# Nanobody replacements against UspA

The target is the universal stress protein UspA from Bacillales incertae sedis.

Target sequence: MYRHILVAYDGSEHAERALKTGLALAKLLPEARLVAVHVVRFDHFEEGVFAQMTGMISGAEYREMMLKRGEAVLAKAKEQADREGVSLSVELLQGDPARAIADYVEAKGVDLVILGRRGLNALQELFLGSVSHRVLQTVKANVLIAR

Starting nanobody, numbered sequentially along its chain: EVQLVESGGGLVQPGGSLRLSCAASGFNFDKYPAIHWVRRAPGKGEELVARLNPGFGSTYYADSVKGRFTISADISKNTAYLQMNSLRVEDTAVYYCARPGPNVVISLDYEYLDHWGQGTLVTVSS

Predicted starting complex, target first:
């Protein structure tokens, strides 16, 4: 029986379907905790390095911008949960998305991970996006791919 | 071992000021992006008061304390602070510092904060 459900969420169409599935499950499982997780990568984002090299912003300013973008992504998920009357916790992680999610699943005792097939940057010809594929291969919890 | 130790609470009259400290050990603030202050008033639940992401300089304040409270950190002393000005009777509470688990940049839900201090009591009364 699922008691702690994680939705991986990046604001994409596939992530919205994953969120919808998670919200529906939470309605059916009122004892379960539901958390939406978004992962940002501060350390290896080449766009930030380029802007810093051209003098457009500092590294710290770029990381703050990424933080605010991540907050906005999670705010969308929270607003949707609020409209449906479902309690949703939201957390922003940093690092490699698949690794960060796997570590979070283990540390928090997550027993179900809900993923979209692909994210914002995935090629359409792929069956699974790279993050969803790696999460499926690495987490020790059950995984549900929303379609 | 992660420890958070609050200090600086006490009795103060309305309109007064206090500065709370949260000394951290077992981790460095620059490795964990967020430190939170949470308060519990008598007969009430927990309220997230302020959050600081020291590496980014980003802050959050509850509407009830905006403009009156300021969160800061001294990374060299591994200590976070909450400057509380223009204190009101409704600010009376036990104040805790807390942080989320590893790699969590933001947590908007105090139930997801993994490590808590013992708390320090702030009493605002005439």
């Amino acid at each position: 029986m699922y008691r702690h459900i994680l939705v991986a969420y990046d604001g994409s169409e596939h992530a919205e379907r994953a969120l919808k599935t998670g919200l529906a499950l939470a309605k059916l499982l009122p004892e379960a905790r539901l958390v939406a997780v978004h992962v940002v990568r501060f350390d290896h984002f080449e766009e930030g390095v380029f802007a810093q090299m051209t003098g457009m912003i500092s590294g710290a300013e770029y990381r703050e911008m990424m933080l605010k973008r991540g907050e906005a992504v999670l705010a969308k998920a929270k607003e949707q949960a609020d409209r449906e009357g479902v309690s949703l916790s939201v957390e922003l992680l940093q690092g490699d998305p698949a690794r960060a999610i796997a570590d979070y699943v283990e540390a928090k005792g997550v027993d179900l991970v809900i993923l979209g097939r692909r994210g914002l940057n995935a090629l359409q010809e792929l069956f699974l996006g790279s993050v969803s594929h790696r999460v499926l291969q690495t987490v020790k919890a059950n995984v549900l791919i929303a379609r | 071992e992660v420890q958070l130790v609050e200090s600086g609470g006490g009795l103060v009259q309305p309109g007064g000021s206090l500065r709370l400290s949260c000394a951290a050990s077992g981790f460095n603030f620059d490795k964990y992006p967020a430190i939170h202050w949470v308060r519990r008033a008598p007969g009430k639940g927990e309220e997230l008061v302020a959050r600081l992401n020291p590496g980014f300089g980003s802050t959050y304040y509850a509407d009830s304390v905006k403009g009156r409270f300021t969160i800061s950190a001294d990374i060299s002393k591994n200590t976070a602070y909450l400057q509380m000005n223009s204190l009101r009777v409704e600010d009376t509470a036990v104040y805790y510092c807390a942080r989320p688990g590893p790699n969590v940049v933001i947590s908007l839900d105090y139930e997801y904060l993994d490590h808590w201090g013992q708390g320090t009591l702030v009493t605002v009364s005439s």

Every structure and every verdict on binding here comes from a computed prediction, not a measurement.

## L108I and Y112H

What happens when the nanobody's CDR3 loop takes L108I and Y112H?

Predicted affinity falls, and the starting design is kept. Its L108 rests against target V90, while Y112 hydrogen-bonds to target H4 and lies against V35, S89 and E91. The mutant cannot be placed reliably on UspA, but the smaller histidine plausibly covers less of that patch.

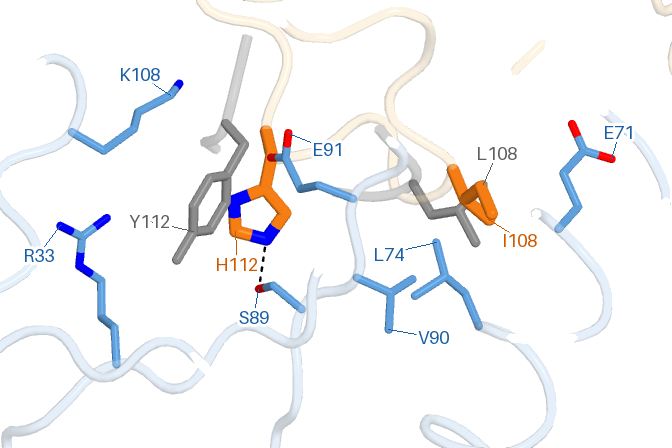
L108I and Y112H near target S89, V90 and E91, with old side chains gray, new ones orange and target residues blue. Only one of the repeated predictions is pictured each time, with dashes for its possible hydrogen bonds; only those that persist from model to model count as bonds in the text.

## S107P and Y112G

How does the starting design respond to S107P and Y112G in CDR3?

It becomes a poorer predicted binder, so neither replacement stays. Proline lacks the hydrogen-bonding groups of S107, which bonds to target E91, and glycine removes the whole tyrosine side chain. Either could explain why the mutant's position is uncertain.

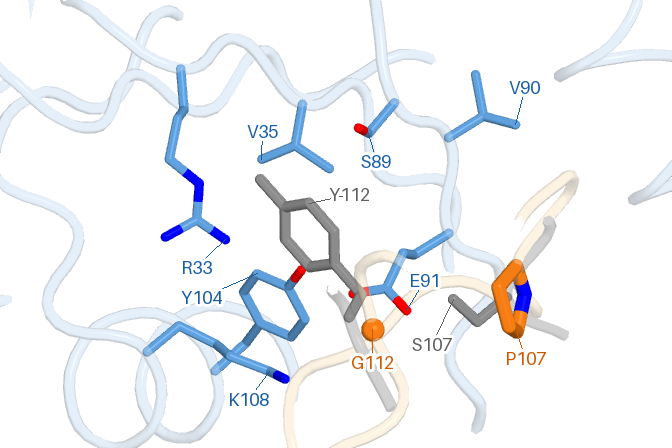
S107P and Y112G laid onto the earlier design's pose, near target V35, S89 and E91.

## P33G and L108T

What follows from P33G in CDR1 with L108T in CDR3?

Predicted binding is improved, making this the best design so far. Neither proline nor glycine at binder position 33 touches the target consistently. Where leucine simply leaned on target V90, T108 keeps that contact, pairs backbone to backbone with V90 and also hydrogen-bonds to its main chain. A small hydroxyl-bearing residue may suit this strand edge, although the effect of P33G cannot be separated out.

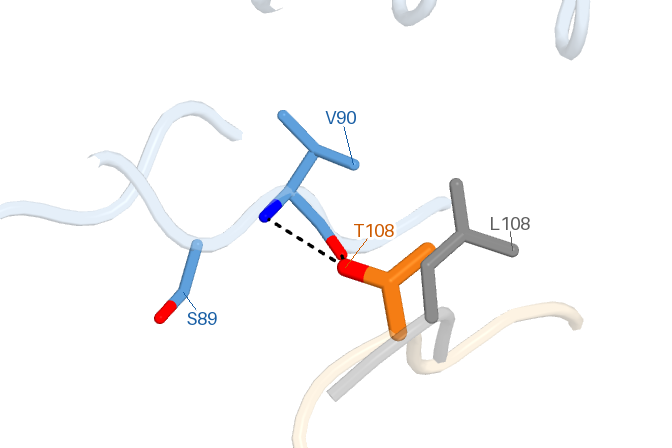
L108T beside target S89 and V90.

## F56K and Y112N

With G33 and T108 carried forward, what do F56K in CDR2 and Y112N in CDR3 do?

They bring a large predicted loss and are dropped. Binder F56 sits against target F42 and R63, and Y112 now also presses on target Y104 and K108. No dependable complex emerges for the mutant. Both aromatic surfaces are gone, and lysine may be repelled by target R63.

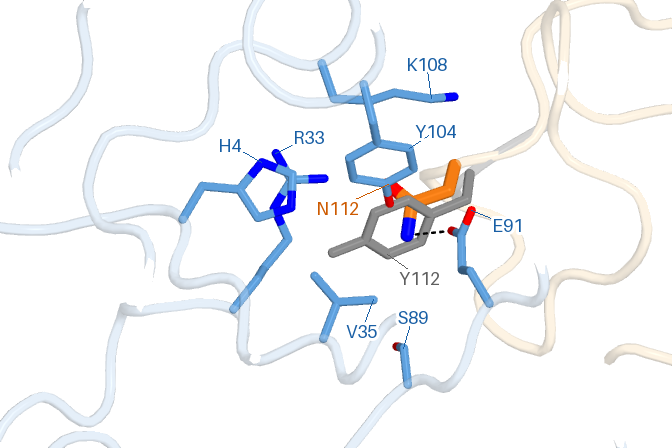
Y112N among target H4, V35, E91 and Y104.

## S58N and D114W

How do S58N in CDR2 and D114W in CDR3 fare?

Predicted affinity falls steeply, and the pair is discarded. Binder S58 only grazes target L67, whereas D114 forms a salt bridge with target K108. Bulky, neutral tryptophan cannot preserve that charge pairing, a plausible cause, though the mutant's contacts are unresolved.

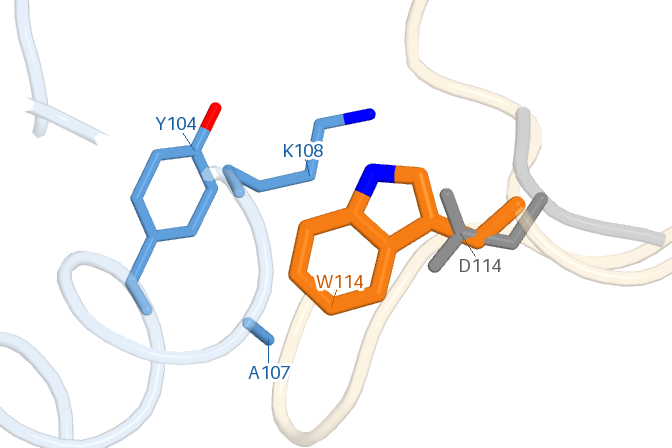
D114W near target Y104, A107 and K108.

## I106M and S107R

What comes of the neighbouring CDR3 replacements I106M and S107R?

This mutant is a far poorer predicted binder and is set aside. Binder I106 nestles against target L67, E71 and L92 and pairs with the L92 backbone, while S107 bonds to target E91. Arginine could in principle attract E91, yet no clear binding mode appears. Longer side chains may fit badly where the backbones run so close.

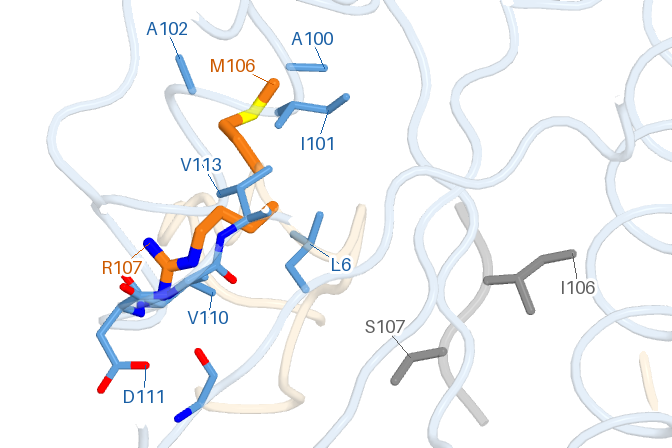
I106M and S107R laid onto the earlier design's pose, with target H4, L6, A100 and D111.

## T108L and Y112G

What if T108L restores the original CDR3 leucine alongside Y112G?

Predicted binding is greatly reduced, so the best design so far stands. Leucine lacks the hydroxyl that T108 offers target V90, and glycine cannot fill the tyrosine's place against target H4, V35 and E91. Both losses may contribute, but the mutant has no trustworthy placement to confirm it.

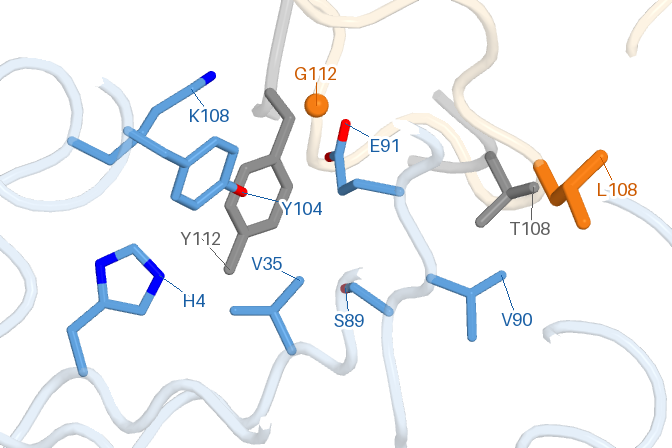
T108L and Y112G with target H4, V35, V90 and E91.

## N103G and V105P

How does CDR3 take to N103G and V105P?

The pair is predicted to impair binding severely and is not kept. Binder N103 and V105 make backbone-to-backbone hydrogen bonds with target Q94 and L92, respectively. Proline has no amide hydrogen to donate and glycine adds flexibility, so disrupted strand pairing may be why the mutant finds no convincing fit.

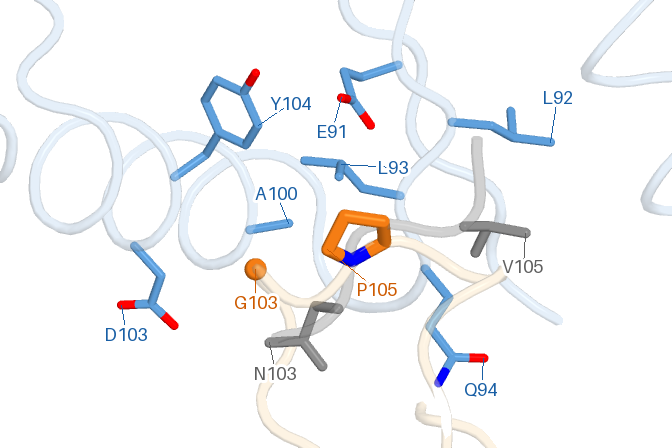
N103G and V105P along target L92, L93 and Q94.

## Y112G and D114G

What is the effect of Y112G and D114G, late in CDR3?

Predicted affinity drops sharply, and both are rejected. The glycines remove the tyrosine's broad contact with the target sheet and the aspartate's salt bridge to target K108. They may also loosen the loop, whose bound position is now uncertain.

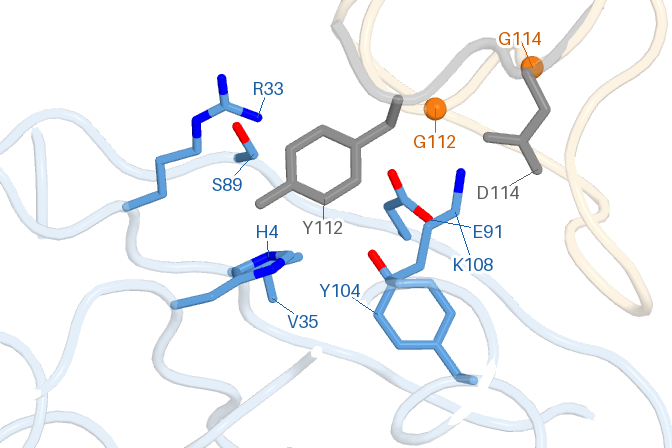
Y112G and D114G near target H4, V35 and K108.

## I106G and T108L

Where does combining I106G with T108L in CDR3 lead?

It leads to a large predicted loss, leaving the best design so far unchanged. Glycine offers no side chain to target L67 and L92, and leucine may forfeit the hydrogen bonds to target V90. These are inferences, since the mutant does not dock convincingly.

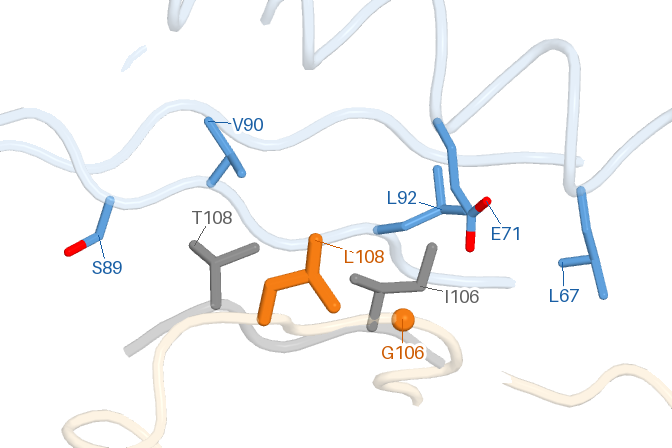
I106G and T108L with target L67, E71, V90 and L92.

## T108S and Y112A

What do T108S and Y112A do in CDR3?

They make a much poorer predicted binder, which is passed over. Serine keeps a hydroxyl that might still reach target V90, whereas alanine loses the ring and hydroxyl facing target H4. Y112A is chemically the more drastic replacement, but this pair, with its unsettled structure, cannot assign blame.

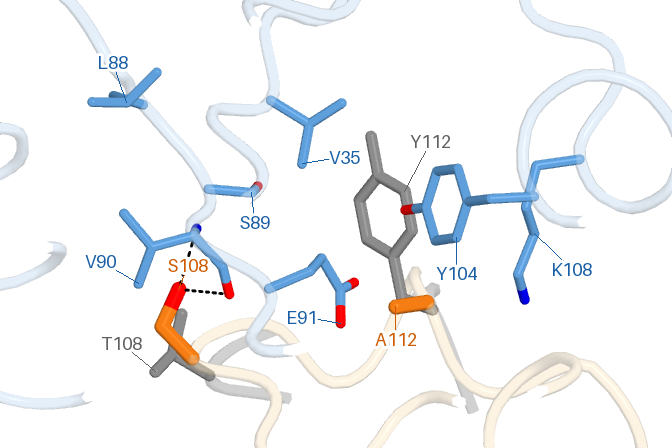
T108S and Y112A near target V35, S89, V90 and E91.

## I106M and Y112G

How does a mutant with I106M and Y112G in CDR3 compare?

Its predicted binding is far weaker, and it goes no further. Flexible methionine may fit target L67 and L92 less snugly than branched isoleucine, while glycine again vacates the tyrosine's patch. The new contacts cannot be established.

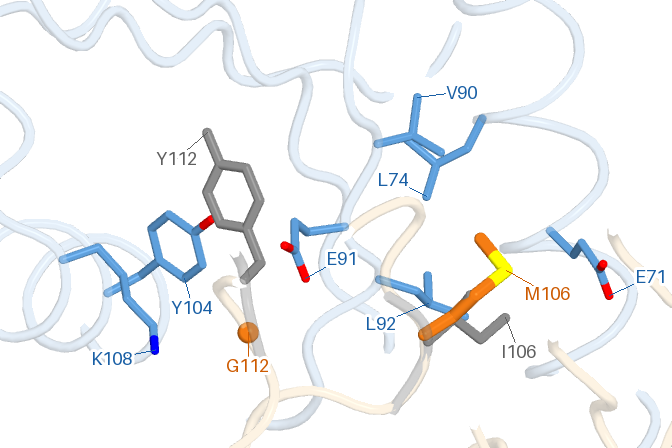
I106M and Y112G with target E71, E91, L92 and Y104.

## G33P and P100A

What happens when G33P returns proline to CDR1 and P100A removes one from CDR3?

Predicted affinity rises greatly, and this becomes the best design so far. Unlike G33, binder P33 settles against target Q94, while binder position 100 has no lasting contact before or after. Elsewhere, binder K31 gains a salt bridge to target D103, and binder P102 meets target D103 and A107. Binder T108 gives up its packing on target V90 and a hydrogen bond to that residue's backbone, and Y112 leaves target Y104.

Changing the prolines may let the loops settle differently against the target helix. Neither replacement is tested alone, so the credit belongs to the pair.

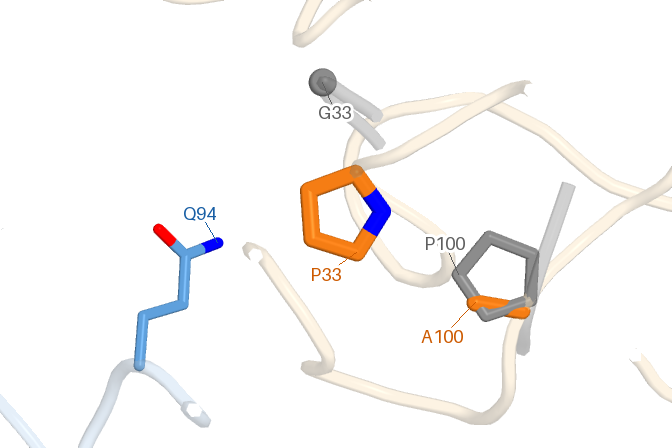
G33P and P100A, shown with target Q94.

## V105H and E111D

With P33, A100 and T108 in place, how do V105H and E111D in CDR3 fare?

They are predicted to impair binding heavily and are not adopted. Binder V105 lies among target L67, L92, L93 and Q94, and E111 has a backbone hydrogen bond to target R33. Larger, polar histidine probably suits that leucine-rich patch poorly, though the mutant's placement is unreliable and the shorter aspartate may matter too.

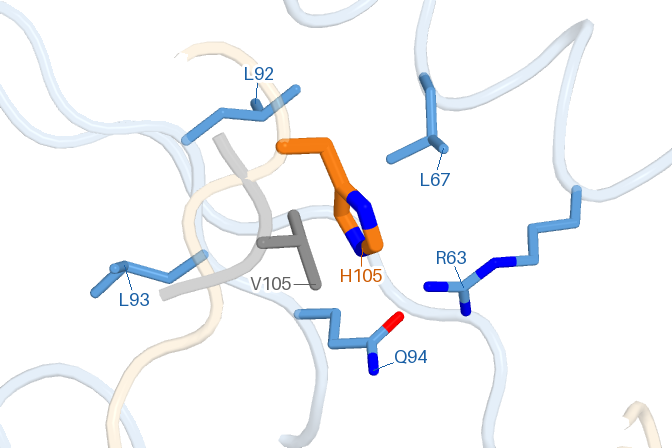
V105H among target L67, L92, L93 and Q94.

## P102F and I106H

What results from P102F and I106H in CDR3?

The result is a large predicted loss, so the best design so far is retained. Compact P102 fits against target D103 and A107, where phenylalanine may crowd the helix. Histidine puts a polar ring where I106 meets target E71 and L92. With no credible bound structure, either explanation remains open.

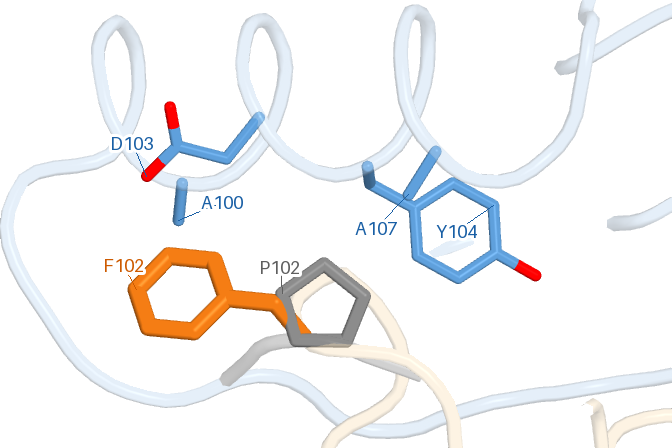
P102F laid onto the earlier design's pose, near target D103, Y104 and A107.

## P100A and L108T in the complex

The overall best design is a far better predicted binder than the start and differs from it only by P100A and L108T.

Its sequence: EVQLVESGGGLVQPGGSLRLSCAASGFNFDKYPAIHWVRRAPGKGEELVARLNPGFGSTYYADSVKGRFTISADISKNTAYLQMNSLRVEDTAVYYCARAGPNVVISTDYEYLDHWGQGTLVTVSS

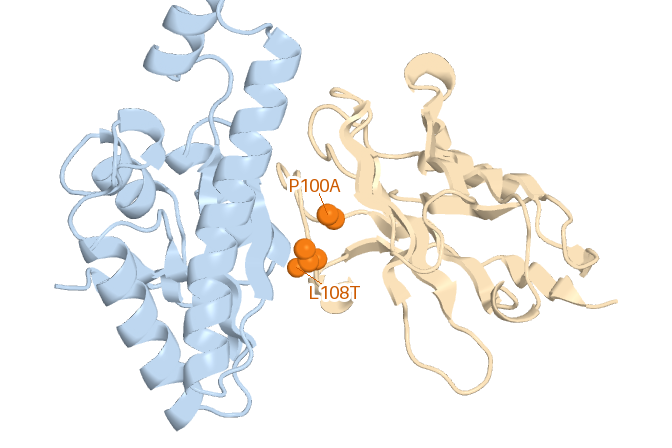
The whole final complex, with the target pale blue, the binder pale orange and the P100A and L108T side chains as orange spheres.

The predictions favor a CDR3 that runs along the target strand from S89 to Q94, with binder N103, V105 and I106 pairing to its backbone. Branched hydrophobic side chains at binder positions 104 to 106 cover target L67, L92, L93 and Y104, while small polar S107 and D109 hydrogen-bond to target E91 and S89. The binder's aromatic Y112 spreads over target H4, V35 and their neighbours, and its F56 meets target F42 and L67. Binder K31 supplies a positive charge for target D103, with compact P102 alongside.

Alanine at binder position 100 and threonine at 108 accompany the predicted gains, but neither makes a steady contact in the final complex, so they may act through loop shape.

The predictions disfavor proline, glycine, histidine or long side chains in the binder's strand-pairing stretch, as well as giving up Y112 or D114, though the latter's salt bridge is absent from the final complex. Because every replacement comes with a partner, these warnings rest on patterns across mutants.